Side-chain swaps in a minibinder against a bacterial dehydrogenase domain

The surface covered by this binder combined β-strands, neighbouring helices and connecting loops. It belonged to a bacterial UDP-glucose/GDP-mannose dehydrogenase N-terminal domain-containing protein.

Target sequence: MKISVFGLGYVGCVSAACLAENGHHVIGVDIDSEKVSAIQKGRSPIIEPGLPELISKVVAKHFLAATMDVTYAIHESEISLICVGTPSLPNGEIDLKFVYGVCEKIGKALKSRNNSAVLRLQ

Starting binder, 93 residues: DDNQILIFFVQPGADPDEVAREIYRISRREGIELTKPIYIIRENTIFKFDSPDEPPIISSAPPDEPLIVEDEENGIGIIVHPDGTVRPYDLNN

The two are predicted to dock like this:
């Protein structure tokens, strides 16, 4: 399957690398250009035993890639895993702003994908 | 329709109904109809939302066991491992 993983923290990176090892085509997406660049170079953006070797292997085999471009990732994938943080607000409540921001970008990308499909039918 | 399947990880303490409600509100505001279920994963629990107006289908497992959910209508299976990682798979393969 073609899978996008949004958020390249611990859960996102481990999930993306494992999915790629199992033969899925995976695109990691993050706003942190350093995390994206690390994966593009076949390096782990996080410290975890075994992960650097796994990422290097699956990137070299073209099963794992990374981008900052949400629209590209959505257009190239069938499933999105959203692994973004939900930090606490100063008042103690959970801040869902990052989740909602990613959902808005994904929604716009899905809309442009559907418009492309309609145009091809004409 | 060619909508993607969306799977969200949320931290402990997040309200899955609130998260889903906001996702559906955003999709309506942007003029996008979500034709596939939304899956929200909180720890070892999967909340499947088939629509904005219905309660979720809830599946859970003990913390030391994988949770497996299969959705034949959408051709997808989901495994949640005890370490919190998720593995979607194709039921047609």
């Amino acid at each position: 399957m073609k899978i996008s993983v949004f958020g390249l923290g611990y859960v996102g990176c481990v999930s993306a690398a494992c999915l790629a090892e199992n033969g899925h085509h995976v695109i990691g997406v993050d706003i942190d250009s350093e995390k994206v660049s690390a994966i593009q170079k076949g390096r782990s953006p996080i410290i975890e035993p075994g992960l650097p070797e796994l990422i290097s292997k699956v990137v070299a085999k073209h099963f794992l890639a990374a981008t900052m471009d949400v629209t590209y990732a959505i257009h190239e994938s069938e499933i999105s895993l959203i692994c973004v943080g939900t930090p606490s607000l100063p008042n103690g409540e959970i801040d869902l702003k990052f989740v909602y921001g990613v959902c808005e970008k994904i929604g716009k990308a899905l809309k442009s994908r559907n418009n492309s499909a309609v145009l091809r039918l004409q | 329709d060619d909508n993607q399947i969306l799977i969200f990880f949320v931290q402990p303490g997040a309200d899955p109904d609130e998260v889903a409600r906001e996702i559906y509100r955003i999709s309506r505001r942007e003029g996008i109809e979500l034709t596939k279920p939304i899956y929200i994963i909180r720890e070892n629990t999967i909340f499947k939302f088939d629509s904005p107006d219905e309660p979720p289908i809830i599946s859970s497992a003990p913390p030391d066991e994988p949770l497996i959910v299969e959705d034949e209508e959408n051709g997808i299976g989901i495994i949640v491992h005890p370490d919190g990682t998720v593995r979607p798979y194709d039921l047609n393969n």

All structures and binding outcomes here were predicted by computation, and none was measured. Each candidate was built on and compared with the current lead, initially the starting binder. Swapped residues are the binder's, and their contact partners are the target's.

1. I5S+R87E changed the binder's first and seventh strands, whose contacts were unknown because the starting binder could not be placed reliably. Predicted recognition deteriorated. Placement stayed uncertain, so no contact explained the loss.

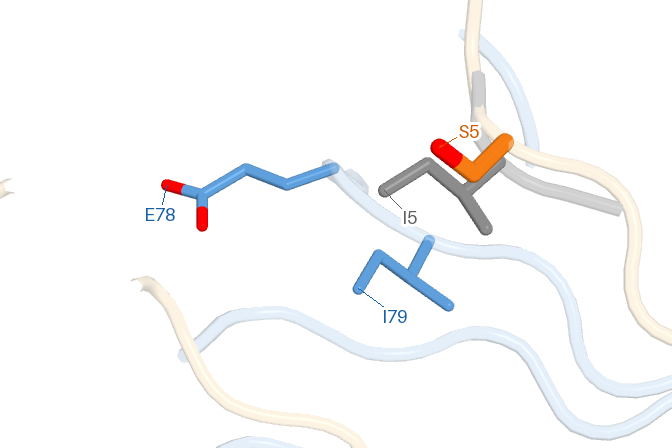
I5S near target E78 and I79, with the old side chain gray, the new one orange and target residues blue. Here and below, any dashes link polar atoms that lie close in one sampled model; the description keeps to bonds found in a majority of the models.

2. F8V+Q11R shrank a first-strand aromatic and made a loop residue positive, neither having known partners. This candidate plausibly bound worse in the prediction. Without a dependable pose, neither swap could be singled out.

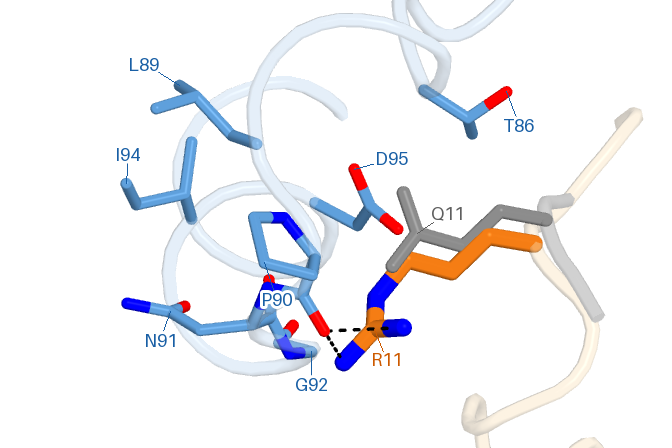
Q11R near target T86, I94 and D95.

3. D2Q+A14F removed a charge from one loop and added a ring to another. Computed binding was weaker than for the current lead. The complex remained too uncertain to suggest why.

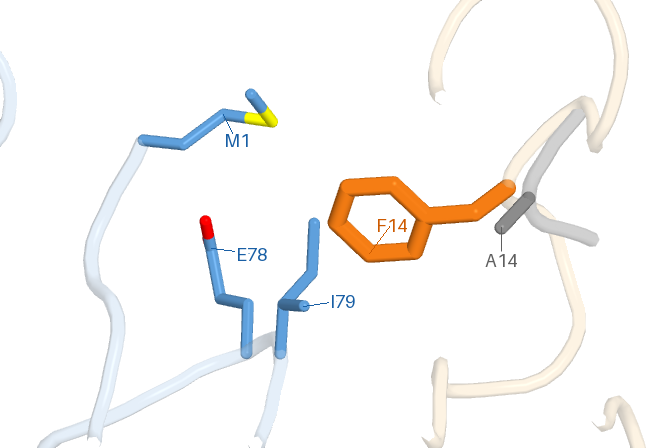
A14F near target M1, E78 and I79, with the old binder laid onto the new pose.

4. F8V+R87E combined two strand swaps already tried with other partners. Predicted binding was judged worse. Again, no trustworthy interface emerged.

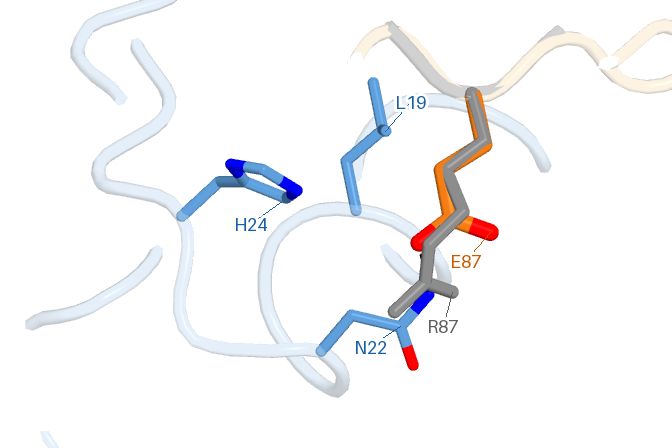
R87E near target L19, N22 and H24.

5. I26L+D90E made conservative changes in the first helix and seventh strand. Predicted recognition continued essentially unaltered. The pose was still unresolved, and the starting binder remained the current lead.

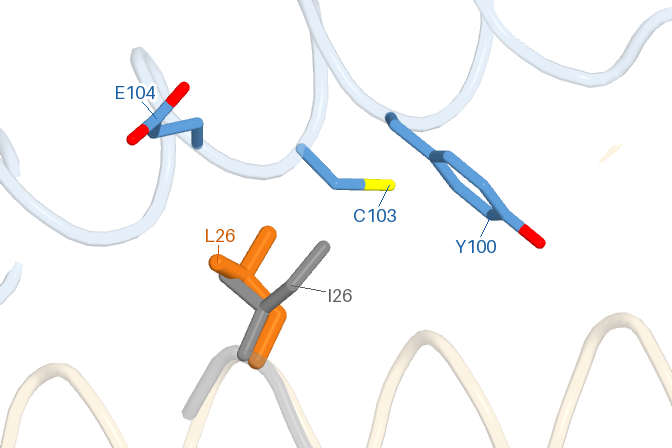
I26L near target Y100, C103 and E104.

6. I32L+R87I reshaped a loop side chain and made a charged strand position hydrophobic. The model suggested poorer binding, with no reliable contacts to account for it.

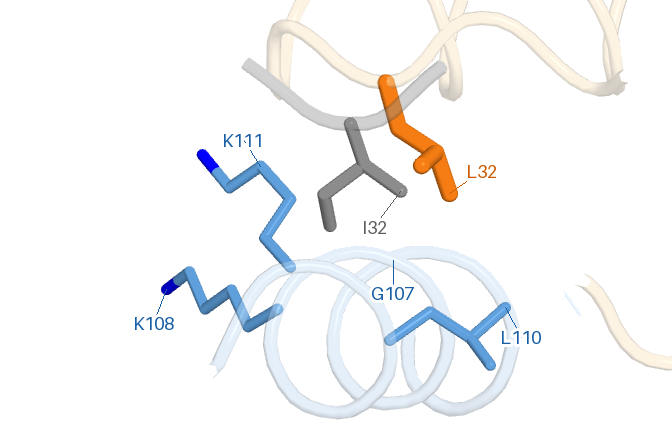
I32L near target G107, K108, L110 and K111.

7. F9P+P88I put a proline into the first strand and took one out of the seventh, at positions with no established contacts. Predicted binding was far stronger, and this became the current lead. In a now credible pose, P9 rested against L81 and C83, while I88 nestled among I3, L19 and I79 and made a backbone hydrogen bond to H24. Isoleucine probably suited that hydrophobic patch, and it restored the backbone NH that proline lacks, although neither swap was tested alone.

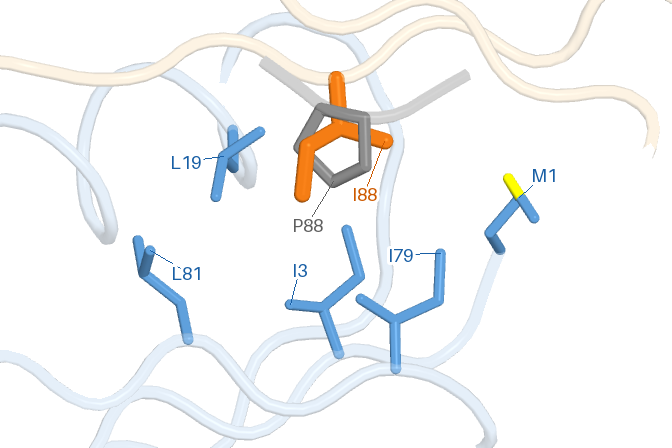
P88I among target I3, L19 and I79.

8. D1Q+I7V altered D1, which grazed R113, and I7, which lay against L81 and paired its backbone with S80 and I82. Predicted binding was judged far worse. Q1 grazed N114 and V7 kept the same partners, so the contacts hardly explained the drop. Valine may have filled the space less snugly.

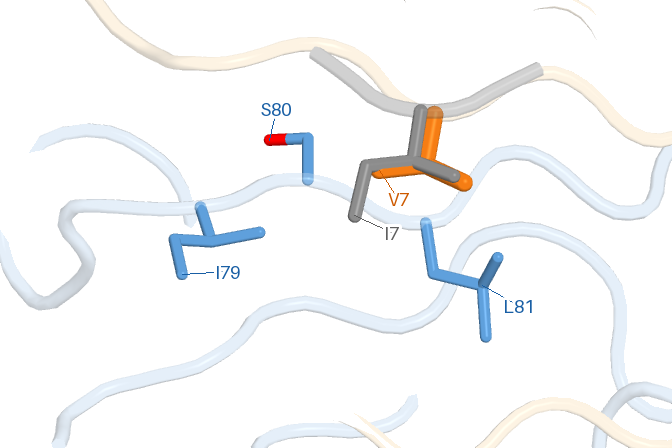
I7V beside target I79, S80 and L81.

9. R29L+I76V changed helix residue R29, which formed a salt bridge with E104, and sixth-strand I76, which touched M1. Predicted recognition deteriorated sharply. V76 still reached M1, but L29 had no lasting partner. Losing the charge pair was a likely cost, despite a new backbone hydrogen bond from binder Q11 to T86.

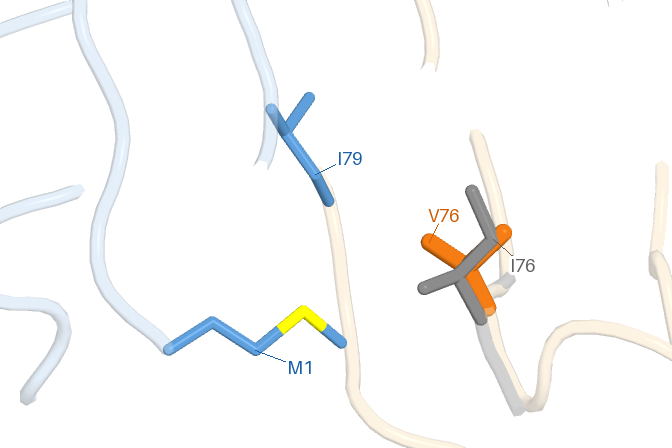
I76V near target M1 and I79.

10. D83L+I88V replaced a loop aspartate hydrogen-bonded to Y10 and the isoleucine contacting I3, L19 and I79. This candidate was expected to bind far worse. L83 only brushed Y10, while V88 kept L19 and the H24 bond but exchanged I3 and I79 for M1. Both the lost hydrogen bond and the thinner packing may have mattered.

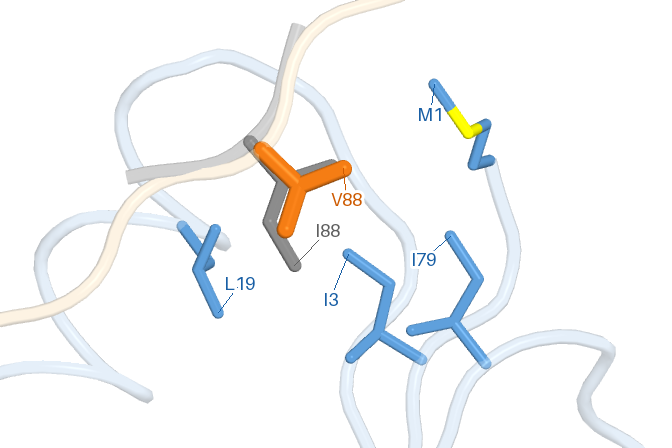
I88V among target M1, I3, L19 and I79.

11. D2S+L6H changed D2, lightly touching L110 and R113, and first-strand L6, lying against I82. Modelled binding was weaker than for the current lead. S2 settled against L110 and H6 still met I82, but binder Q4 lost its bond to the I74 backbone. Polar histidine was probably a poorer neighbour for I82 than leucine.

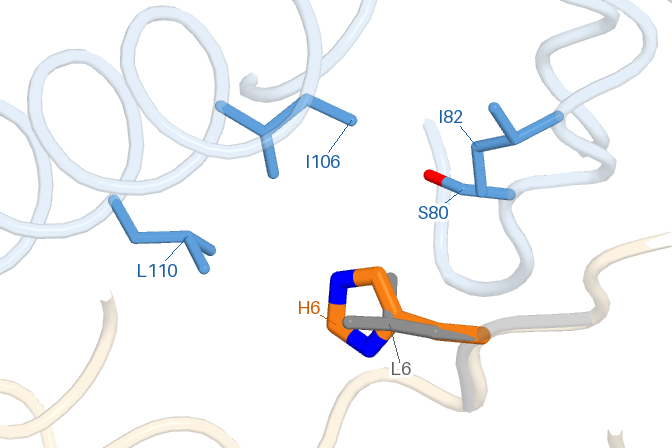
L6H near target S80, I82, I106 and L110.

12. Q4K+E22I replaced a loop glutamine that hydrogen-bonded to I74, S77 and S80, and a helix glutamate resting on Y100. Predicted binding was judged far worse. K4 kept the I74 and S77 bonds but lost S80 and a contact with E78, while I22 touched both L96 and Y100. Contacts also shifted at binder L6 and E30, so the damage may have been distributed.

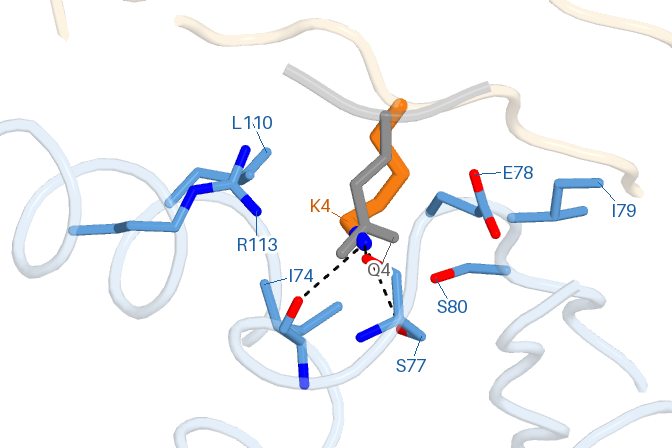
Q4K near target I74, S77, E78 and S80.

13. I26L+I88L exchanged two isoleucines for their isomer: I26 lay across Y100, C103 and E104, and I88 against I3, L19 and I79. Predicted recognition deteriorated greatly. L26 retained only Y100, whereas L88 kept its partners. This suggested poorer packing between helices, though a subtler misfit of L88 remained possible. I26L had seemed harmless in candidate 5, perhaps because there was no settled interface to disturb.

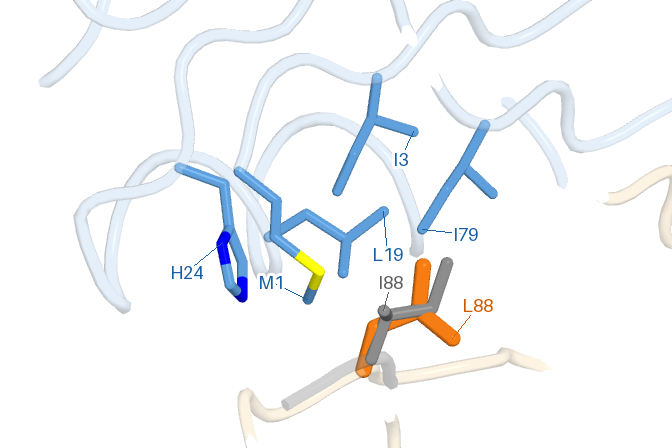
I88L among target I3, L19, H24 and I79.

14. Q4F+R87E changed the glutamine bonded to I74, S77 and S80, and an arginine touching C18. The model pointed to far worse binding. F4 leaned on E78 and L110 without those bonds, E87 hydrogen-bonded to N22, and binder L6 and I76 lost their contacts. Removing the glutamine's polar network was a plausible cause.

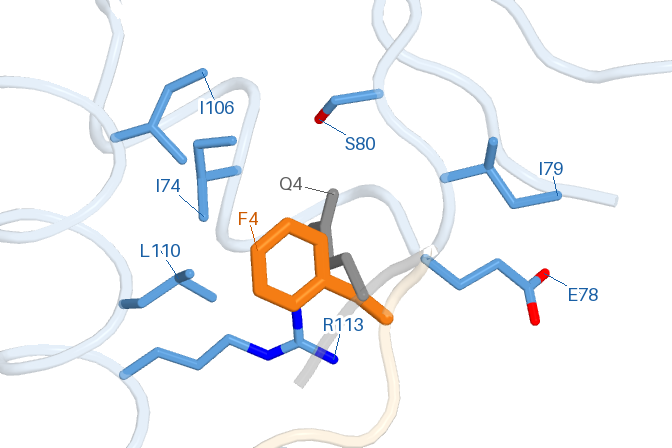
Q4F near target I74, E78, S80 and L110.

15. S27L+R87E replaced a first-helix serine with no persistent target contact and, again, the arginine touching C18. Predicted binding was stronger, making this the current lead. L27 just reached C103 and G107, binder I23 gained contact with C103, and E87 hydrogen-bonded to N22. Leucine favors helices more than serine does and may have steadied this one against the target. R87E had previously appeared only in losing pairs, which hinted at S27L as the cause without isolating it.

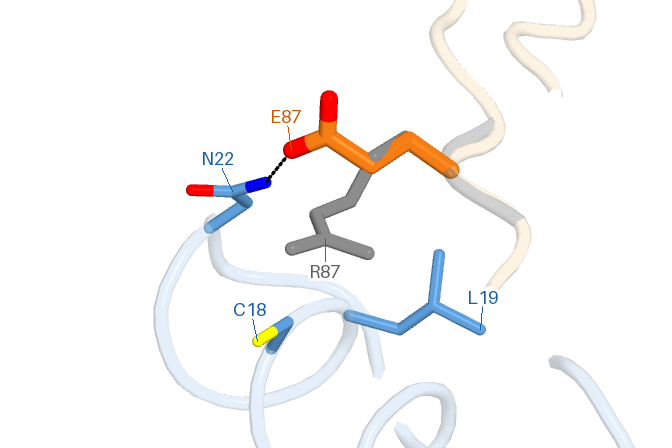
R87E near target C18, L19 and N22.

16. D2N+Q4F altered D2, which touched N114 and made a backbone hydrogen bond to R113, and Q4, still bonded to I74, S77 and S80. Predicted recognition was about the same, so the current lead stayed. N2 hydrogen-bonded to N114, F4 spread across I74, S77 through S80, and L110, and binder D1 gained a salt bridge with R113. These additions may have offset the lost bonds, as the sparser packing in candidate 14 apparently had not.

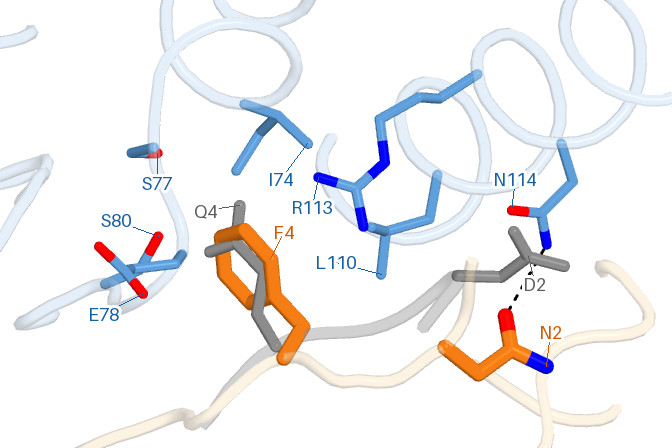
D2N+Q4F near target I74, S77, L110, R113 and N114.

17. I7S+L27F changed the strand isoleucine beside L81 and the leucine skimming C103 and G107. Predicted recognition deteriorated. S7 preserved the backbone pairing and the L81 contact, while F27 pressed against C103, I106 and G107. Serine probably covered the hydrophobic strand less well, or the ring crowded the helices.

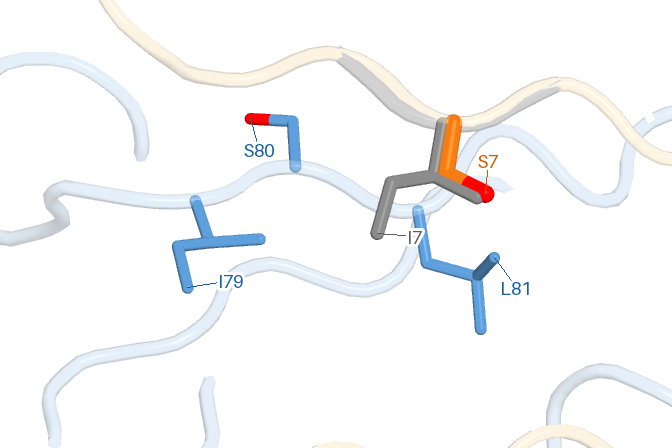
I7S beside target I79, S80 and L81.

18. L27M+V86G replaced that same lightly engaged leucine and seventh-strand V86, which touched L81 and made a backbone hydrogen bond to S15. This candidate plausibly bound worse, according to the model. M27 lay against C103, I106 and G107, but G86 held no stable contact and binder D83 let go of Y10. Flexible glycine likely loosened the strand and its preceding loop.

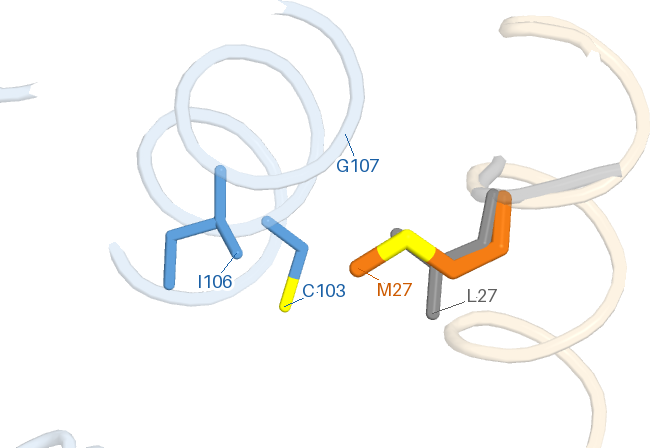
L27M near target C103, I106 and G107.

The best design overall was candidate 15, carrying F9P+S27L+R87E+I88 in place of P88. It had a confidently modelled interface and was predicted to bind far better than the start.

Final sequence: DDNQILIFPVQPGADPDEVAREIYRILRREGIELTKPIYIIRENTIFKFDSPDEPPIISSAPPDEPLIVEDEENGIGIIVHPDGTVEIYDLNN

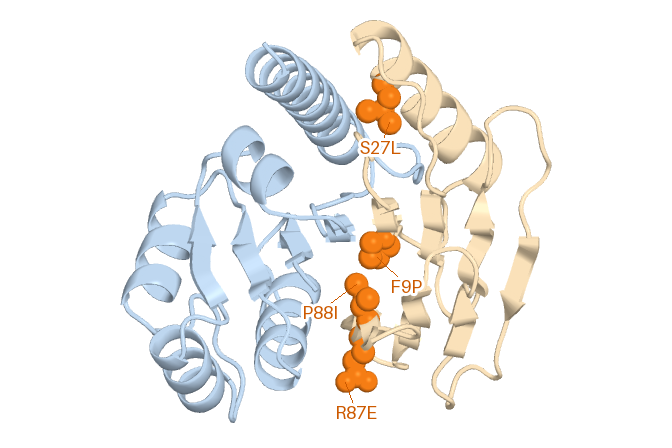
The final complex, with the target pale blue, the binder pale orange and side chains differing from the start as orange spheres.

The predictions favored a binder that paired its first strand with the target's, through backbone bonds from I5 and I7 to target E78, S80 and I82, with hydrophobic side chains from binder I5 through P9. They also favored a seventh strand carrying V86 against target L81 and I88 in the patch of target I3, L19 and I79. On the binder's helix, I23 and I26 met target C103, with leucine close by at position 27. Polar contacts completed the interface: binder Q4 with target S77 and S80, R29 with target E104, D83 with target Y10, and E87 with target N22. Phenylalanine at binder position 4 was tolerated in one setting only.

Because swaps came in pairs, the warnings were inferences. The predictions disfavored candidates with smaller or polar residues at binder positions 6 and 7, leucine at 26, glycine at 86, or proline, valine or leucine at 88, as well as those that removed the polar contacts of R29 or D83. Extra contacts from a larger residue at 27 did not rescue a binder whose strand side chains had been trimmed.